User: The target is a C-5 cytosine-specific DNA methylase family protein from the Bacillus cereus group.

Target sequence: MYGINSLSKQQIESLREYMIIFENVEGLKNLKNKESLQEILYRFEKFLYQNEFILNFDYISWGKTEKVDRYIKNENVVKEANLITIKKLLTYHLRMNRFYEGYLCDVIYIGHMSCIIRRLMKIAKDTLNNN

Starting nanobody, numbered sequentially along the chain: QVQLQESGGGLVQAGGSLRLSCAASGRNASHYTMGWFRQAPGKEREFVAAINPSGTSTYDADSVKGRFAISRDNAKNTVYLQMNSLKPEDTAVYYCAAVFSLRILRDPEDYEYWGQGTQVTVSS

This is the structural model for those sequences.
């Protein structure tokens, strides 16, 4: 069982900034220089690792058993997910991007990444307010 | 439900060009991976090209690489197959297909929705 780390206010603000960037799907698609988009994604990946949002587990097996596609297809499933599940989703998507060119761009394009970030921020805010 | 309708097929001389279109309709049609497949008489349906939802990544079958280009215009929910340097071996019925997946998929059995097909005939 992976532990849960509390998020700082700075971490929450960084997540909000990424959410705003990723919600501007037309802005992302209008980046003529693919290197600029990859730089944003590289920074986001680094941020996820540095803040312990990426877990070490059998993501391939988990993806099949949990049927990750249902999270992708239905935002309500993401909205109810707990913190560990959100970290597993982030991990799964980062790992899948290693094998499928453009995968993470699609996770962002269809609104799934923003949904994940929004859920993560909700969990963080609830933890701060209830403590 | 996604509905797909191909157009643009026809008769063309070897070395010529043709552009196929696939109009997609339905909820979130632009969020689907789209593919082109083809089937010649007496052969199994084979993969031609695919494009991811955002249009940032494509994959072409080796037999058409460098000659065919898949693209999409999500504002029009339309996918295209530009076919250049056509050969008689490219003669087939061309099908547009869609699947809700963030992975490029090449197996026809993985695709959920299919168009009716458009005939492309390349004369020698």

Reply: All structures and binding effects here are computed predictions, with nothing measured in a laboratory.

User: Are S to N at position 54 and S to N at position 57 likely to hurt the interaction?

Reply: No, predicted binding stays about the same. In the binder's CDR2, N54 keeps serine's hydrogen bonds to target D106 and adds one to the target G102 backbone. However, N57 loses the bond to the target E101 backbone, and binder N74 loses its bond to target Y109. Gains and losses may cancel, and the starting sequence remains the working design.

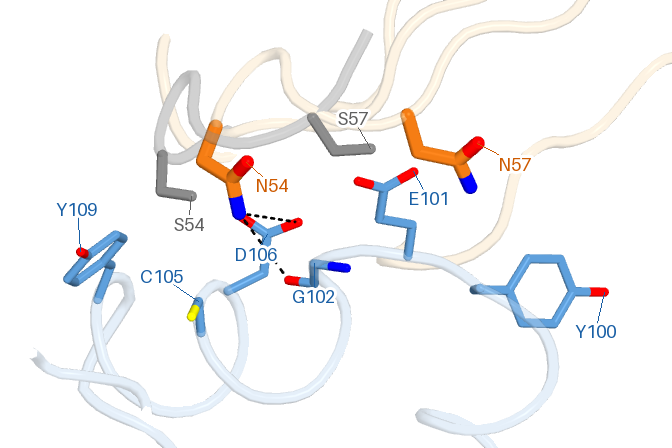
S to N at positions 54 and 57 near target E101, G102 and D106, with old side chains gray, new ones orange and target residues blue. In every panel, a dashed line is a polar contact in that particular model; the discussion ignores those that don't recur across predictions.

User: Do S to R at position 57 and L to E at position 102 undermine the working design?

Reply: Yes, predicted binding falls sharply, and no reliable pose emerges. Binder L102, in CDR3, normally rests on target I72, Y103, D106, V107 and I110. A carboxylate probably suits this mostly greasy patch and its aspartate poorly, though R57 may contribute. Both swaps are dropped.

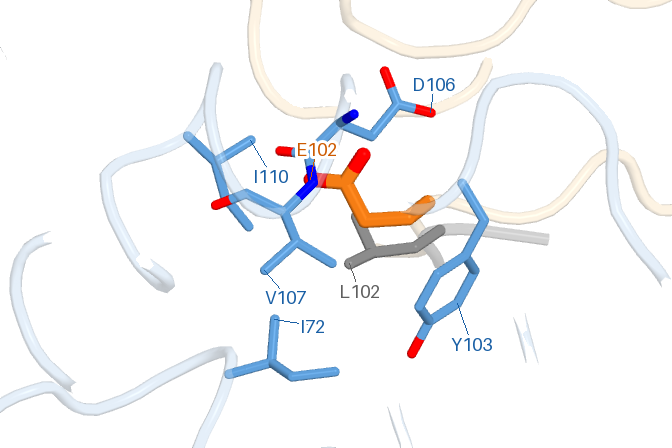
L to E at position 102, laid onto the earlier pose, beside target I72, D106 and V107.

User: Do P to E at position 53 and L to Y at position 102 impair binding?

Reply: Yes, severely in the prediction, leaving no trustworthy pose. Binder P53 lies against target D106 and Y109, so glutamate could bring like charges together, while tyrosine may be too bulky for leucine's place. Either could be responsible, and neither stays.

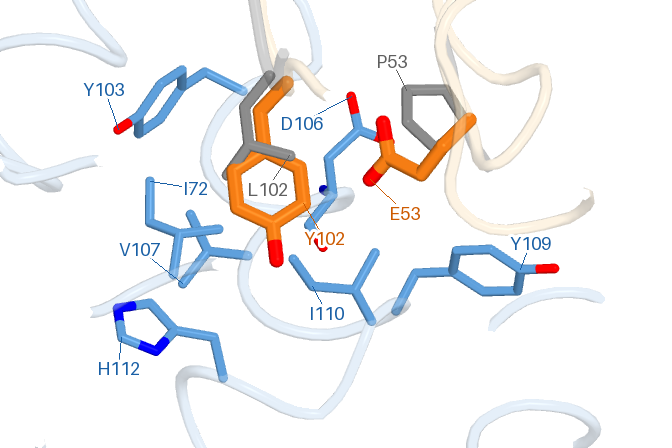
P to E at position 53 and L to Y at position 102, laid onto the earlier pose, near target Y103, D106 and Y109.

User: Would S to K at position 57 and E to Q at position 112 hurt?

Reply: Yes, they likely hurt. Binder K57 trades a hydrogen bond to the target E101 backbone for a salt bridge with that residue, but Q112 gives up glutamate's faint contact with target K73. Binder L102 also slips off target I72 and D106. The bridge apparently cannot offset these losses, so both are discarded.

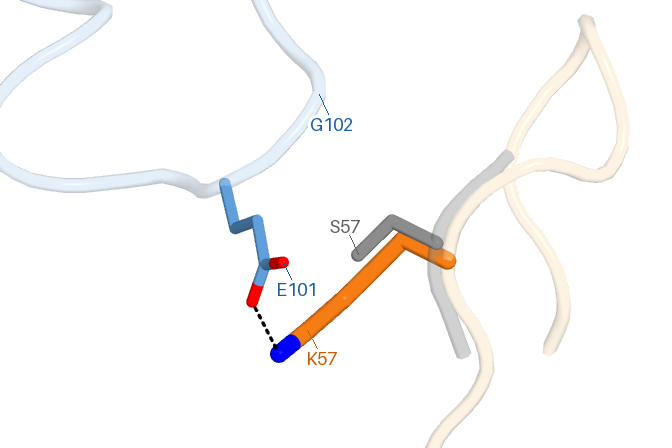
S to K at position 57, beside target E101 and G102.

User: Does F to I at position 100 undermine the working design?

Reply: No, it is predicted to build on it. Isoleucine touches target I72 and K73, just as phenylalanine does. The gains lie elsewhere: target D69 forms a hydrogen bond with binder S101 and a salt bridge with binder R103, and binder P53 reaches target I110. The smaller side chain may let CDR3 settle differently. I100 joins the working design.

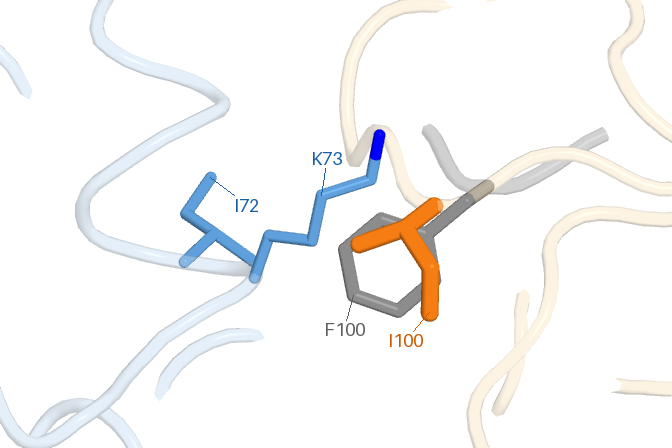
F to I at position 100, beside target I72 and K73.

User: Do R to K at position 103 and I to L at position 104 impair binding?

Reply: No, modelled binding is essentially intact. Binder K103 still lies against target Y100 but lacks arginine's salt bridge to target D69, and L104 only grazes the Y100 ring that isoleucine rests on. That bridge therefore seems dispensable. With nothing gained, the working design stands.

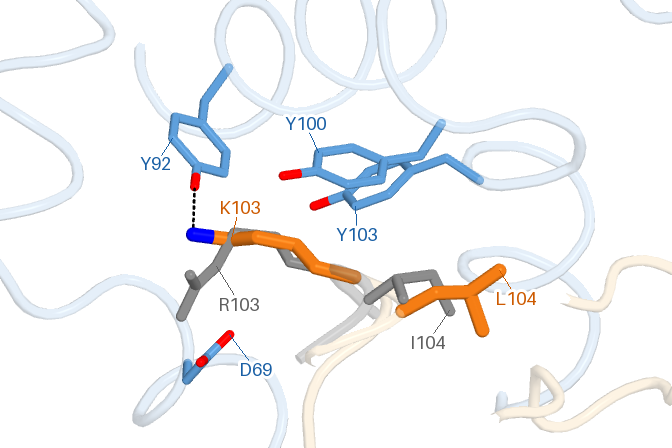
R to K at position 103 and I to L at position 104, near target D69 and Y100.

User: Is S to G at position 101 likely to hurt?

Reply: Yes, it is expected to hurt badly. Glycine loses serine's hydrogen bond to target D69, and binder I104 leaves target Y100. Those losses seem small for such a drop, so glycine may also make CDR3 too flexible. Serine stays.

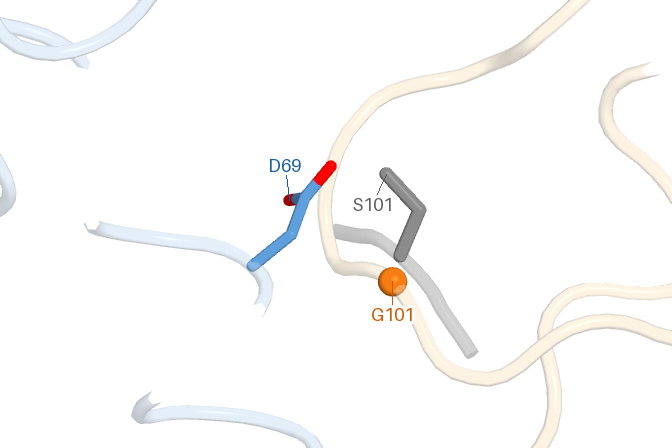
S to G at position 101, near target D69.

User: Do H to M at position 31 and S to L at position 54 undermine the working design?

Reply: Yes, predicted binding is far weaker, with no dependable pose. Binder H31, in CDR1, touches target I110, and S54 hydrogen-bonds to target D106. Leucine's side chain cannot make such a bond, a plausible cost, but methionine's share is unknown. Neither is kept.

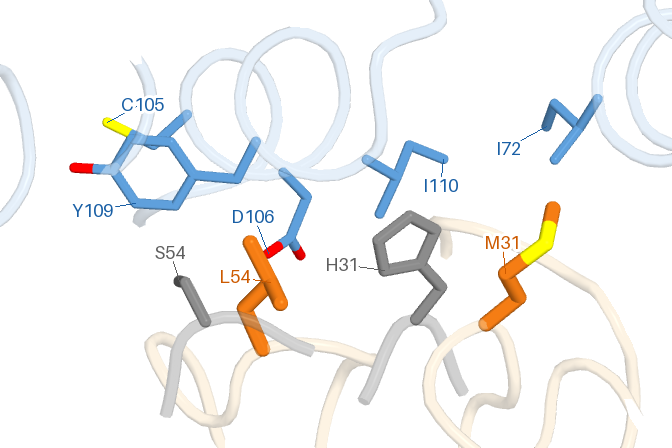
H to M at position 31 and S to L at position 54, near target D106, Y109 and I110.

User: Do S to R at position 54 and L to P at position 102 impair binding?

Reply: No, they improve predicted binding. Binder R54 keeps the backbone hydrogen bond to target D106 and adds a salt bridge with it. It also bonds to the target G102 backbone and lies along target C105 and Y109. Binder P102 covers the same patch as leucine and may stiffen the loop.

The pose shifts, so binder H31 gains a bond to the target I110 backbone, while binder S57 and S101 lose their hydrogen bonds and I100 leaves target K73. Credit cannot be divided between the swaps, and both enter the working design.

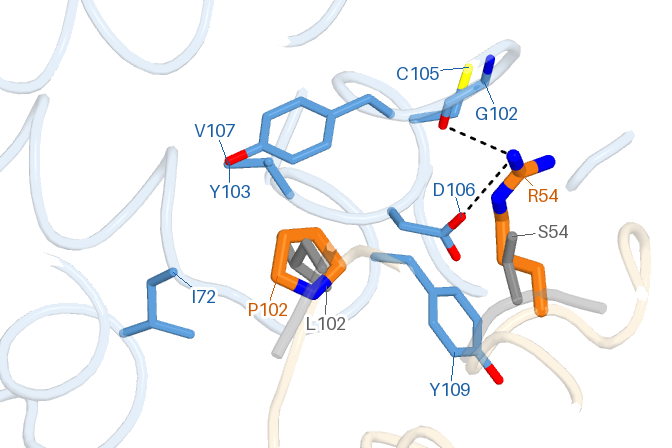
S to R at position 54 and L to P at position 102, near target I72, G102, D106 and Y109.

User: Would R to K at position 27 and P to I at position 102 hurt?

Reply: Yes, they likely hurt. Neither residue at binder position 27 touches the target steadily. I102 misses proline's contact with target V107, and binder N52 and P53 lose hold of target D106, although binder R103 regains its bridge to target D69. The branched side chain may disturb how CDR2 sits. The working design is unchanged.

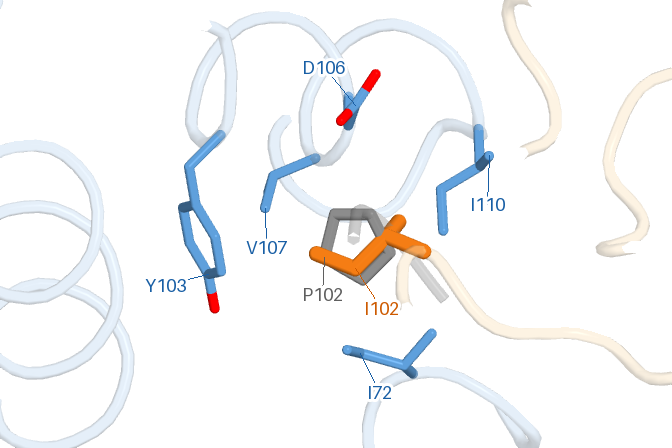
P to I at position 102, beside target I72, D106 and V107.

User: Does R to E at position 54 undermine the working design?

Reply: Yes, predicted binding drops steeply, and the pose becomes uncertain. This lone swap replaces arginine's salt bridge partner for target D106 with another negative charge, so repulsion is a likely explanation. R54 stays.

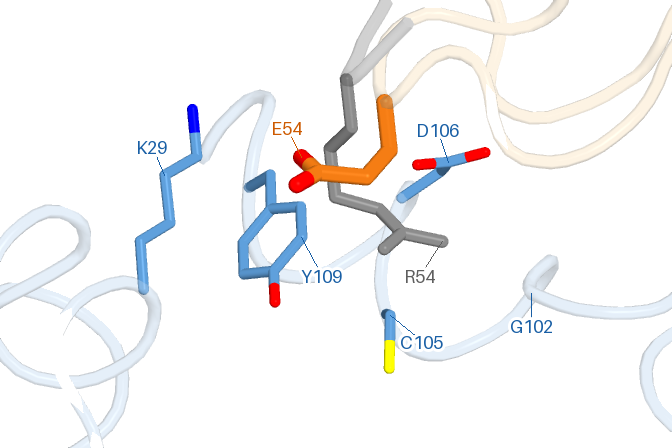
R to E at position 54, near target G102, D106 and Y109.

User: Do I to F at position 100 and P to G at position 102 impair binding?

Reply: Yes, greatly in the model, with no reliable pose. Binder I100 touches target I72, as phenylalanine does in the starting design. Glycine is thus the stronger suspect, since it removes both proline's rigidity and its cover over the hydrophobic patch. The pair is dropped.

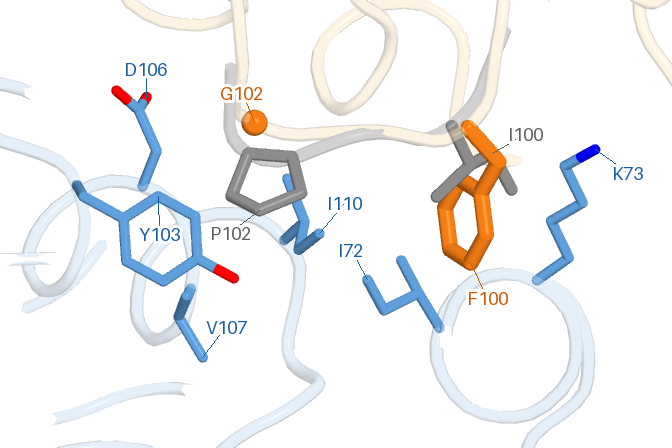
I to F at position 100 and P to G at position 102, laid onto the earlier pose, near target I72, K73 and V107.

User: Are H to I at position 31 and R to D at position 54 likely to hurt?

Reply: Yes, they are expected to hurt badly, and no convincing pose remains. Isoleucine lacks histidine's polar ring for bonding to the target I110 backbone. Aspartate puts an acid beside target D106, echoing the glutamate round, and could be enough on its own. Neither carries forward.

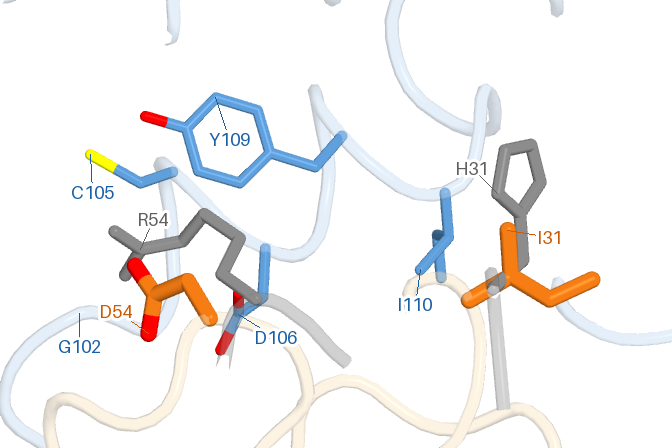
H to I at position 31 and R to D at position 54, near target D106 and I110.

User: Do H to Y at position 31 and R to F at position 103 undermine the working design?

Reply: Yes, heavily in the prediction, which offers no secure pose. Binder R103 hydrogen-bonds to target Y100 and lies against it and target Y103. Phenylalanine lacks the charge and hydrogen-bond donors that suit those rings, while tyrosine at 31 may crowd target I110. The causes cannot be separated, and both swaps are rejected.

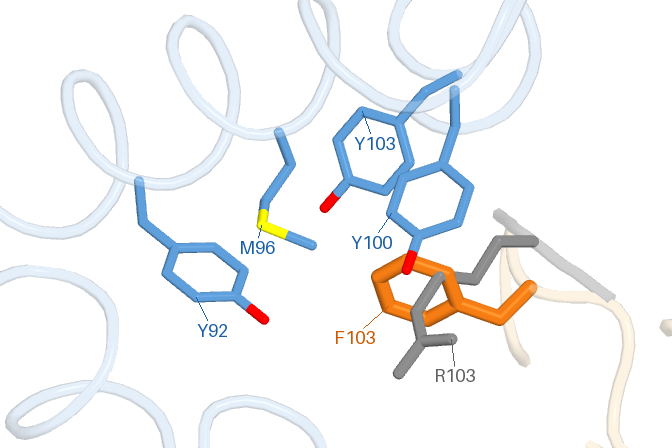
R to F at position 103, near target M96, Y100 and Y103.

User: Do I to F at position 100 and E to D at position 112 impair binding?

Reply: No, predicted binding improves. Binder F100 spans target I72, K73 and I110, where isoleucine reaches only I72. Binder D112 forms a salt bridge with target K73, which glutamate merely brushes. Together these seem to outweigh the lost bond from binder H31 to the target I110 backbone. Both join the working design, reversing the earlier swap at 100, where the preference apparently depends on the surrounding residues.

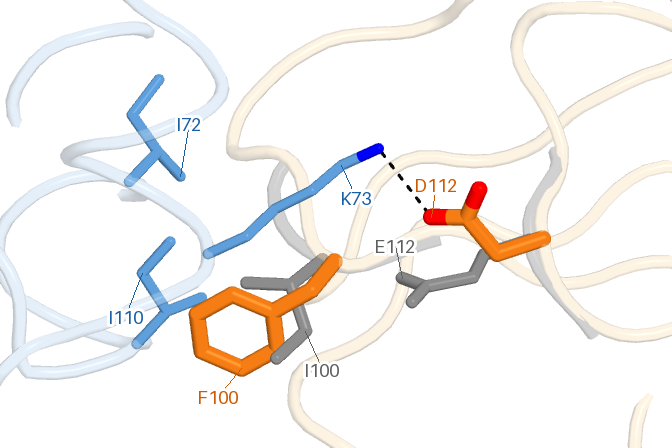
I to F at position 100 and E to D at position 112, near target I72, K73 and I110.

User: Would T to V at position 33 and S to L at position 101 hurt?

Reply: Yes, the predicted loss is large, with no dependable pose. Binder T33 has no steady target contact, and S101 only skims target I72 and I110, so the contacts explain little. Leucine may crowd the interface, or either swap may reshape a loop. Neither is kept.

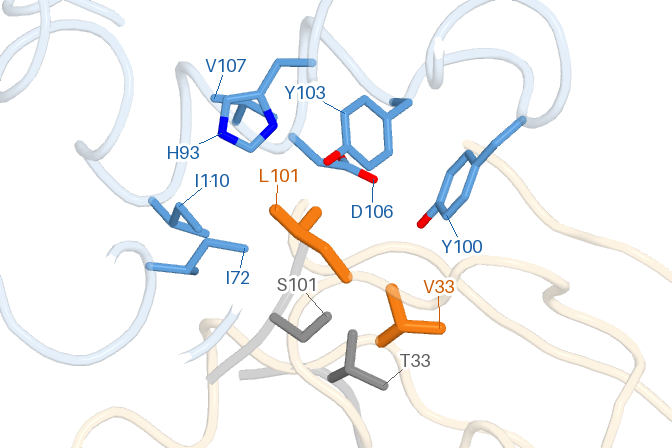
T to V at position 33 and S to L at position 101, near target I72, Y103 and I110.

User: Do R to W at position 54 and D to W at position 112 undermine the working design?

Reply: Yes, modelled binding is far weaker, and the pose is unresolved. Bulky neutral rings replace the binder's partners for target D106 and K73, which probably costs both salt bridges. The working design stands.

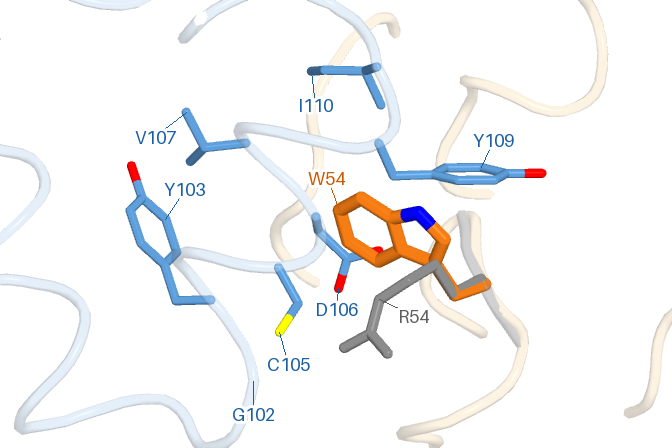
R to W at position 54, laid onto the earlier pose, near target C105, D106 and Y109.

User: Do P to A at position 53 and R to K at position 54 impair binding?

Reply: Yes, predicted binding falls sharply, without a credible pose. Binder P53 rests on target D106, Y109 and I110, and alanine offers less surface and rigidity. Lysine keeps the charge but may not reach target D106 and the G102 backbone together as arginine does. Either could matter, and both are dropped.

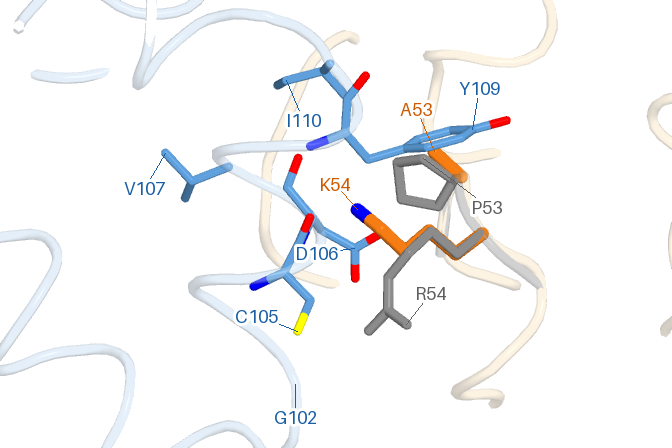
P to A at position 53 and R to K at position 54, laid onto the earlier pose, near target G102, D106 and Y109.

User: Which design is best overall?

Reply: The one carrying S to R at position 54, L to P at position 102 and E to D at position 112. It is predicted to bind far better than the start, with a confidently modelled interface.

Final sequence: QVQLQESGGGLVQAGGSLRLSCAASGRNASHYTMGWFRQAPGKEREFVAAINPRGTSTYDADSVKGRFAISRDNAKNTVYLQMNSLKPEDTAVYYCAAVFSPRILRDPEDYDYWGQGTQVTVSS

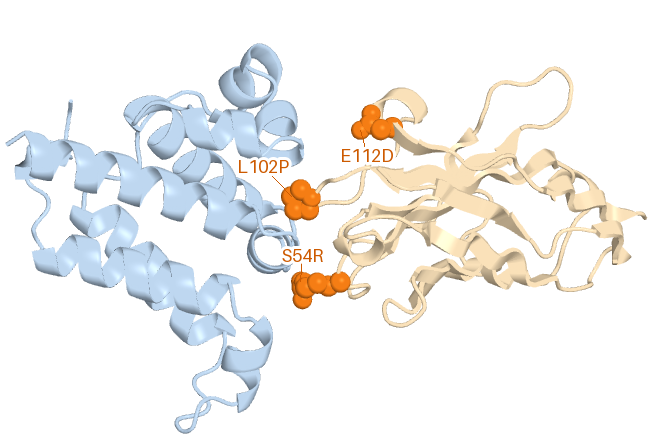
The final complex, with the target pale blue, the binder pale orange and side chains differing from the start as orange spheres.

User: What does this target want from a binder?

Reply: The predictions favor polar partners around target D106, supplied by binder N52 and R54, with P53 packed alongside. Serine and asparagine are also tolerated at 54. Binder H31 rests on target Y109 and I110, and framework N74 hydrogen-bonds to that tyrosine.

In CDR3, they favor a compact nonpolar residue at 102, proline or leucine, over target I72, Y103, V107 and I110. Position 100 suits phenylalanine or isoleucine, depending on context, and 101 suits serine. A long, positive side chain at 103 lies against target Y100, and aspartate at 112 pairs with target K73.

Above all, the predictions argue against an acid at binder position 54 or glycine at 101, each very costly alone. Paired swaps also warn, less conclusively, against large hydrophobic residues at 54, glutamate, tyrosine or glycine at 102, and replacing H31 or P53.